How can a small helical protein cover a surface where aromatic and aliphatic side chains lie among charged ones? It has to bury the greasy groups without stranding the polar ones. Here a 77-residue minibinder faces that problem on a winged helix-turn-helix DNA-binding domain protein from unclassified Zobellviridae. All structures and binding effects described here are computed, not measured.

Target: MRVDKADKEWRAFHVWTSHMKKGSKTYSILWDLFCSRGRPVSLALLAHVHCTTKGSVSRLITQMARREQIVVRRSGGDKMRAYTLIEMGGMTWR

Starting binder: QEEELSEEELKEHYRQLLQNQVNFIFDLFISRGGSPDKTPEEVLSQLRAIAERYLENFKNAGKYHDGLRDELFSAIQ

Here is the predicted structure of the unmutated complex.
Amino acid sequence: MRVDKADKEWRAFHVWTSHMKKGSKTYSILWDLFCSRGRPVSLALLAHVHCTTKGSVSRLITQMARREQIVVRRSGGDKMRAYTLIEMGGMTWR
Amino acid sequence: QEEELSEEELKEHYRQLLQNQVNFIFDLFISRGGSPDKTPEEVLSQLRAIAERYLENFKNAGKYHDGLRDELFSAIQ
Repeated sequence: MRVDKADKEWRAFHVWTSHMKKGSKTYSILWDLFCSRGRPVSLALLAHVHCTTKGSVSRLITQMARREQIVVRRSGGDKMRAYTLIEMGGMTWR
Repeated sequence: QEEELSEEELKEHYRQLLQNQVNFIFDLFISRGGSPDKTPEEVLSQLRAIAERYLENFKNAGKYHDGLRDELFSAIQ
């Protein structure tokens, strides 16, 4: 099931991100969300991994979602705040 | 005062994130016929760069272990 969709998901990701710099923080955060395949990713972890603040990550995800026309869900309370990639390039994760 | 994850919680989230990436890389290779040679060169290069970045981050945070490296690079091949 998950193996079946991996190639389609990668192709959608590749097309949708083709204009991004591969070393950019935006690309790296989107990759983290994409690889989690519909599972929530902790805001605190993203801030830690990308050497920045939770506020910066939150703003960057919001701006990226609007600019790139992808759907991201914000969940959890303050400590456990997380983001889930829901929809991108015709692919959906639930 | 900001609520933050404990160090132990953060380590758990790190492990899960890396495992998610390894699992996706593995599924992608299998979906393309189970050979690294069939994975586009760009994808392989990108995956190796990400894997090496995570290993460096784990080393700097003191969270590195030998099994993690072997698991990650085996999945890429």

Each step mutates the reference, the best binder so far, beginning with this one.

What does Y54M do in the binder's helix 2?

Result: Predicted affinity decreases, and the starting binder remains the reference. Y54 hydrogen-bonds to target D32 and rests against target V49. Methionine cannot make that bond, but the mutant has no reliable pose, so this explanation is tentative.

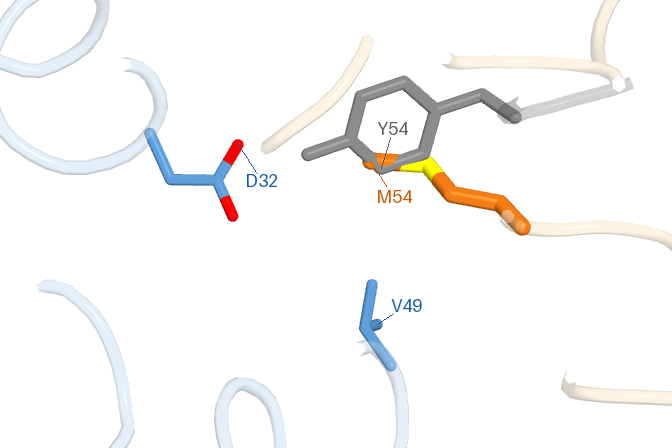
Y54M beside target D32 and V49, with the old side chain gray, the new one orange and target residues blue. Dashes in these pictures mark polar contacts in a single prediction; the discussion ignores those that don't recur across predictions.

What follows from E42A, also in helix 2?

Result: A large increase in predicted affinity makes this the new reference. The glutamate only grazes target H14, and alanine has no lasting contact. Elsewhere, binder Y14 gains hydrogen bonds to the backbone of target H48 and V49, and binder L17 meets V49, while binder Q21 and Y54 lose their bonds to target D32. The benefit appears indirect, perhaps a better seating of helix 1.

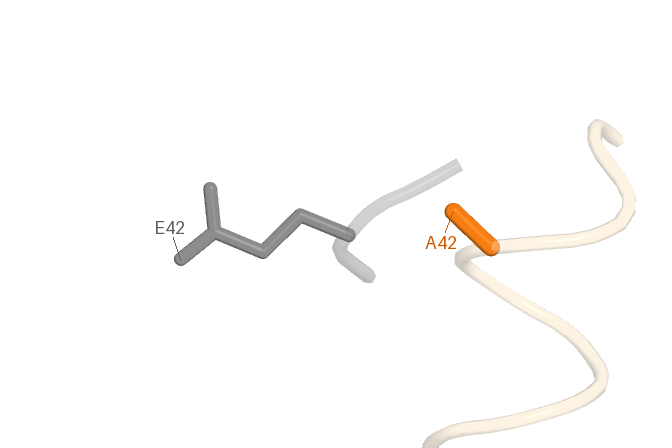
E42A, with the old binder overlaid on the new pose and no target residue near enough to draw.

How does H65Y fare in helix 3?

Result: Predicted affinity decreases sharply, so the reference stands. Neither side chain holds a contact with the target in this pose. Binder Y14 loses its hydrogen bonds to target H48 and its packing against L45, though the contacts do not reveal why.

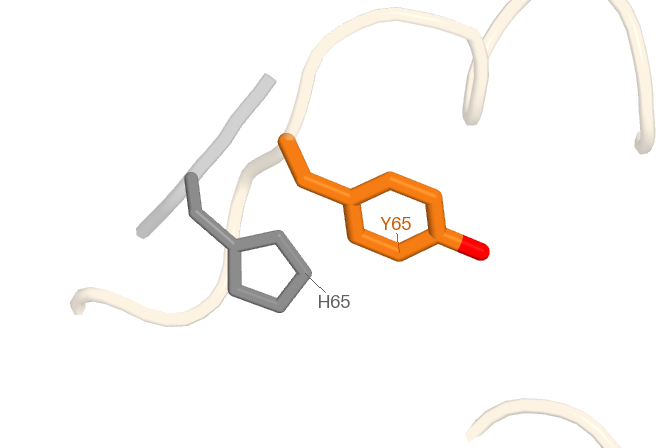
H65Y, with no target residue within drawing range.

What about reversing a charge in helix 2 with R53E?

Result: The decrease in predicted affinity is large, and the mutation is dropped. Arginine's hydrogen bond to the backbone of target V49 gives way to a glutamate bond to target W10, and binder Y14 lets go of target H48. The switch of partners suggests a less favorable seating.

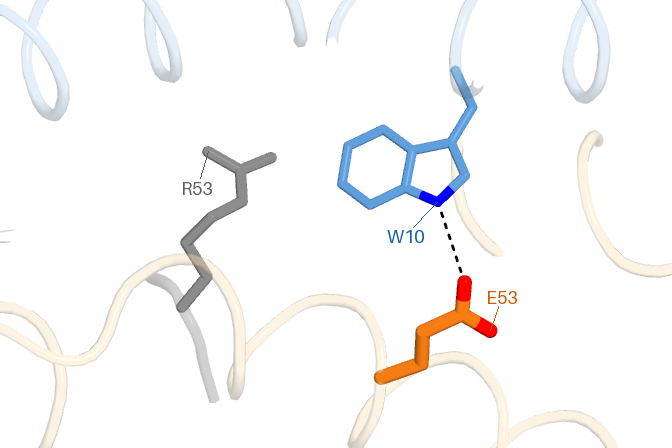
R53E near target W10, with the old binder overlaid on the new pose.

What happens with L28F in helix 1?

Result: Predicted affinity decreases steeply, and leucine stays. L28 nestles against target A6, D7 and W10, whereas phenylalanine keeps only W10. Binder F24 also loses target C35, suggesting that the rigid ring fits poorly and disturbs its neighbor.

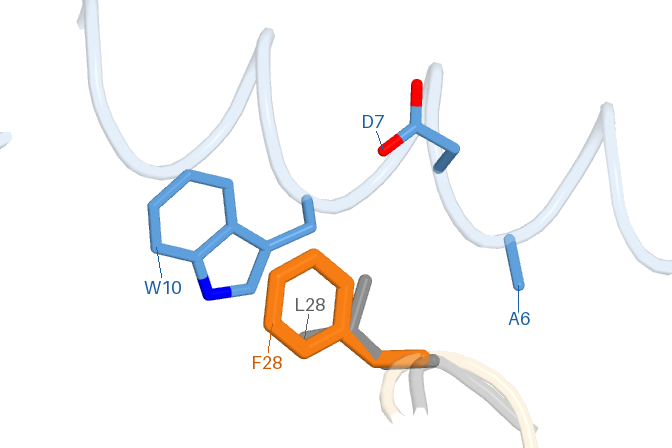
L28F with target A6, D7 and W10.

And I30V, further along helix 1?

Result: Predicted affinity holds steady, as does the reference. Both branched side chains touch target V3, so isoleucine's extra carbon seems dispensable.

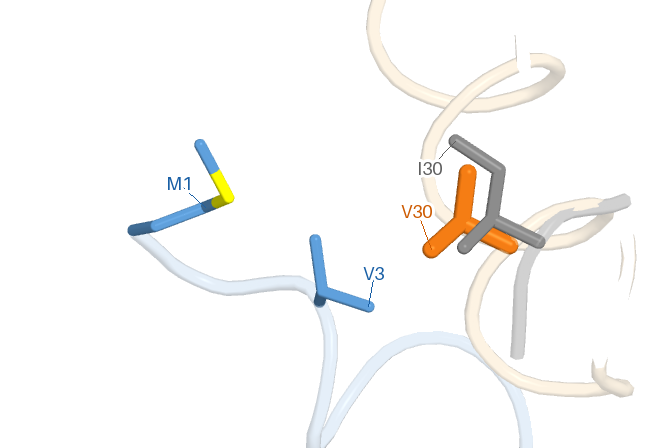
I30V beside target M1 and V3.

What does F73M+A75V do in helix 3?

Result: Predicted affinity increases, and both mutations enter the reference. Neither position has a consistent target contact before or after. Packing within the binder may change, but the interface offers no explanation, and neither mutation can be credited alone.

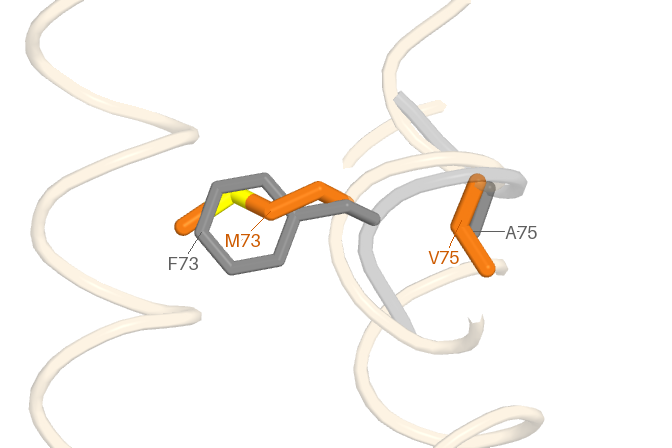
F73M+A75V, with no target residue close enough to show.

How does Q1W play out at the binder's N-terminus?

Result: There is no appreciable change in predicted affinity, and the mutation is set aside. Glutamine brushes target K79, while tryptophan finds no stable partner, probably because this end is mobile.

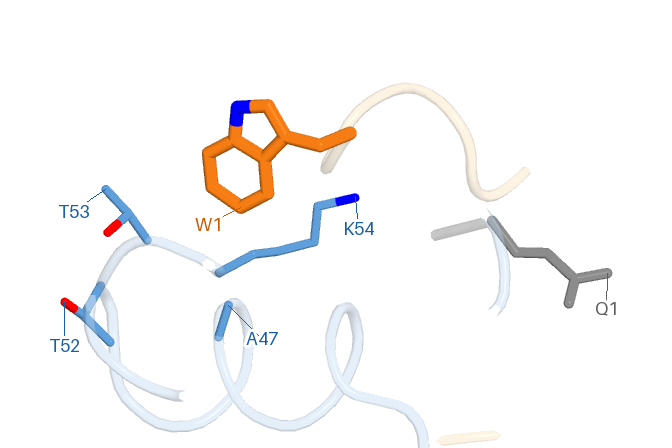
Q1W near target A47, T52, T53 and K54, with the old binder overlaid on the new pose.

What comes of L17Q+Q21T in the middle of helix 1?

Result: Predicted affinity decreases greatly, so the pair is discarded. L17 lies against target D32, L45 and V49. Glutamine hydrogen-bonds to target S36 and the D32 backbone and touches V41 and L45, but loses V49. The shorter T21 keeps target C35 but gives up Q21's bond and packing with W31. The pose shifts, and the new polar bonds apparently cannot compensate. Either mutation could be responsible.

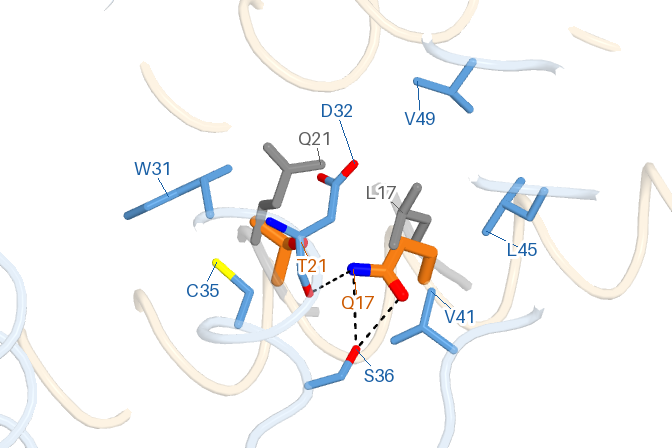
L17Q+Q21T among target W31, D32, C35, S36, V41, L45 and V49.

What is the effect of A61P, in the loop before helix 3?

Result: Predicted affinity increases, giving a new reference. Alanine makes no lasting contact, whereas proline sits against target H48 and V49 and may also stiffen the loop. Binder L5 and E9 engage target K79, the latter through a salt bridge, although binder Y14 loses its backbone bonds to H48 and V49.

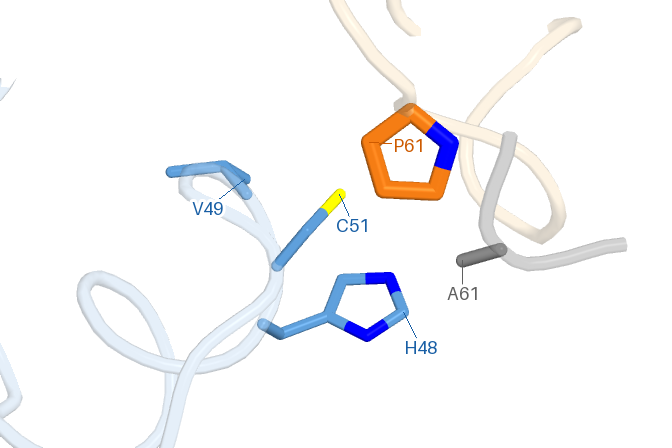
A61P with target H48, V49 and C51, the old binder overlaid on the new pose.

How does S31N fare in helix 1?

Result: Predicted affinity is essentially unchanged, and serine is kept. S31 touches target V3 and hydrogen-bonds to the D7 backbone. Asparagine adds a bond to the V3 backbone and packing with D4 and D7, gains that may be offset by the cost of shedding water.

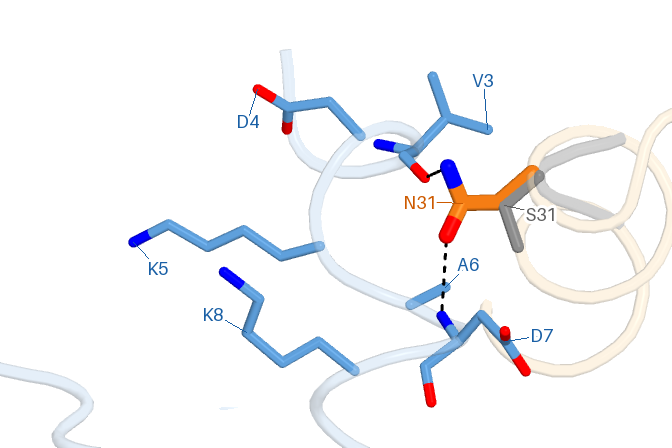
S31N alongside target residues V3 through K8.

What about E4Q+E9D, in the N-terminal loop and helix 1?

Result: The pair leaves predicted affinity about level and is not adopted. Neutral Q4 loses the salt bridge to target K54, and the shorter D9 loses the one to K79. These bridges probably contribute little because water competes for the charges.

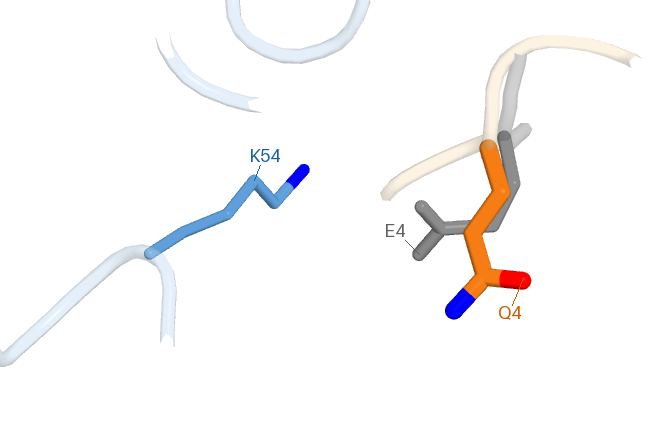
E4Q with target K54.

What follows from I25Y+F58Q, in helix 1 and the loop after helix 2?

Result: Predicted affinity hardly moves, and the reference stays. Y25 retains isoleucine's packing with target W31 and adds a hydrogen bond, while binder Q21 loses its own bond to W31. Q58 keeps a backbone bond to target H48 and trades ring packing for another hydrogen bond. The exchanges may cancel.

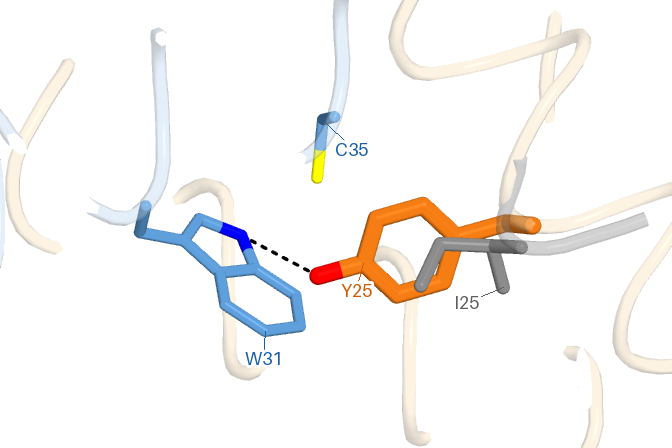
I25Y beside target W31 and C35.

And H13T+R69E, in helices 1 and 3?

Result: No clear change in predicted affinity emerges, so neither is kept. Threonine gives up most of histidine's contact with target S42 and L45. E69 replaces arginine's bond to the target K22 backbone with a salt bridge to K22 and a hydrogen bond to Y27. Both long side chains lie against Y27 and W31, which may matter more than their charge.

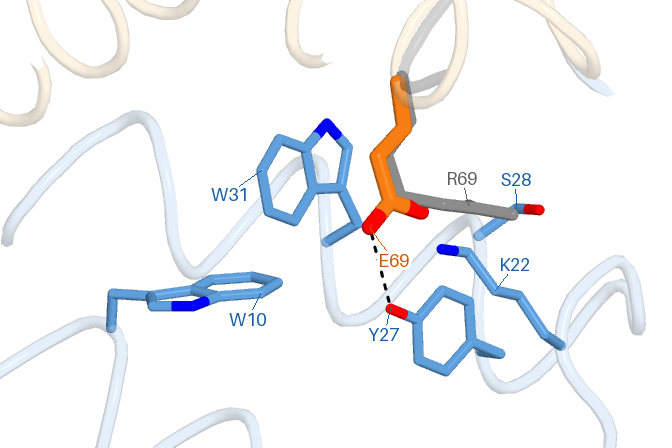
R69E among target W10, K22, Y27, S28 and W31.

What happens in the loop with P61V?

Result: Predicted affinity decreases markedly, and proline remains. Valine loses target V49 and only skims H48. Binder L5 and E9 release target K79, although binder Y14 regains bonds to H48. Since alanine is also less favored, proline's shape or backbone constraint probably counts for more than hydrophobicity.

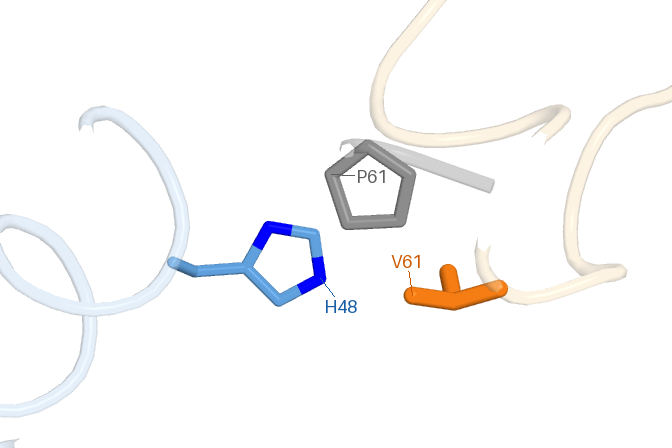
P61V near target H48, with the old binder overlaid on the new pose.

What does H65I do in helix 3?

Result: Predicted affinity stays about the same, and the reference is retained. In the current pose, H65 hydrogen-bonds to target D32 and touches V49. Isoleucine instead meets target K25, S28 and H50, apparently an even trade. The earlier tyrosine was tested in a different reference, so the two are not directly comparable.

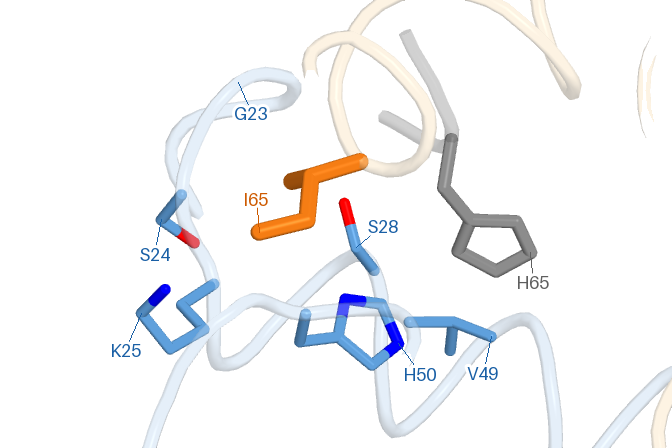
H65I with target G23, S24, K25, S28, V49 and H50, the old binder overlaid on the new pose.

How does D27F play out in helix 1?

Result: With predicted affinity little altered, aspartate stays. Phenylalanine keeps the contact with target V3 but forfeits the salt bridge to R37, suggesting that this bridge is also expendable.

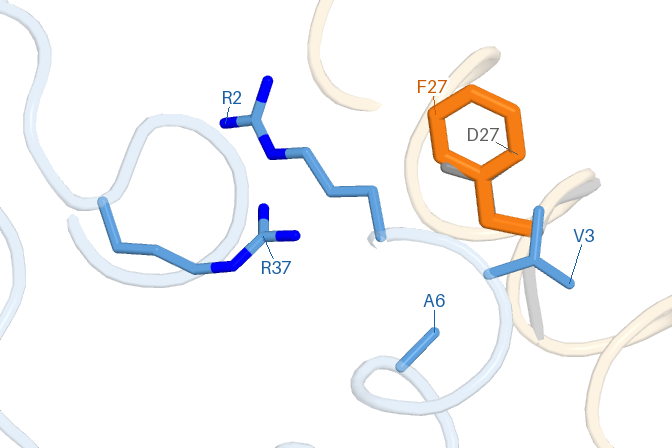
D27F among target R2, V3, A6 and R37.

What comes of G62Y, in the loop before helix 3?

Result: Predicted affinity shows no real change, nor does the reference. Glycine grazes target V49 and C51, and tyrosine only C51. Binder Y64 takes over H65's contacts with target D32 and V49, plausibly one partner standing in for another.

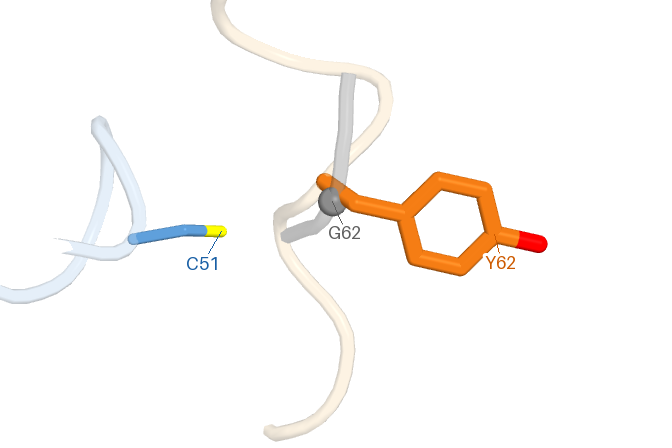
G62Y near target C51.

The best design overall carries E42A+F73M+A75V+A61P, with a confidently modelled interface and a large increase in predicted affinity over the start.

Final binder: QEEELSEEELKEHYRQLLQNQVNFIFDLFISRGGSPDKTPEAVLSQLRAIAERYLENFKNPGKYHDGLRDELMSVIQ

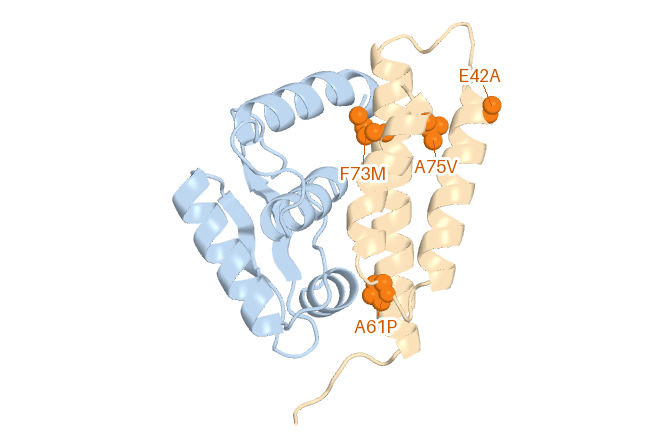
The final complex, with the target pale blue, the binder pale orange and side chains that differ from the start as orange spheres.

The predictions favor a binder whose helix 1 spans two largely hydrophobic target patches. Binder L10, Y14 and L17 cover the one formed by L45, H48 and V49, while binder F24 and L28 cover the one around A6, W10, F34 and C35. Between them, binder Q21 offers an amide long enough to bond with target W31 and D32. Of these, only 17, 21 and 28 are tested by mutation.

Proline is favored at binder position 61, against target H48 and V49, and arginine over glutamate at 53. Away from direct contact, alanine at 42 and the M73 and V75 pair are favored for less certain reasons. Peripheral salt bridges and extra hydrogen bonds make little predicted difference. The models argue against an aromatic ring at 28, L17Q+Q21T together, valine at 61 and, in the references tested, tyrosine at 65 and more tentatively methionine at 54.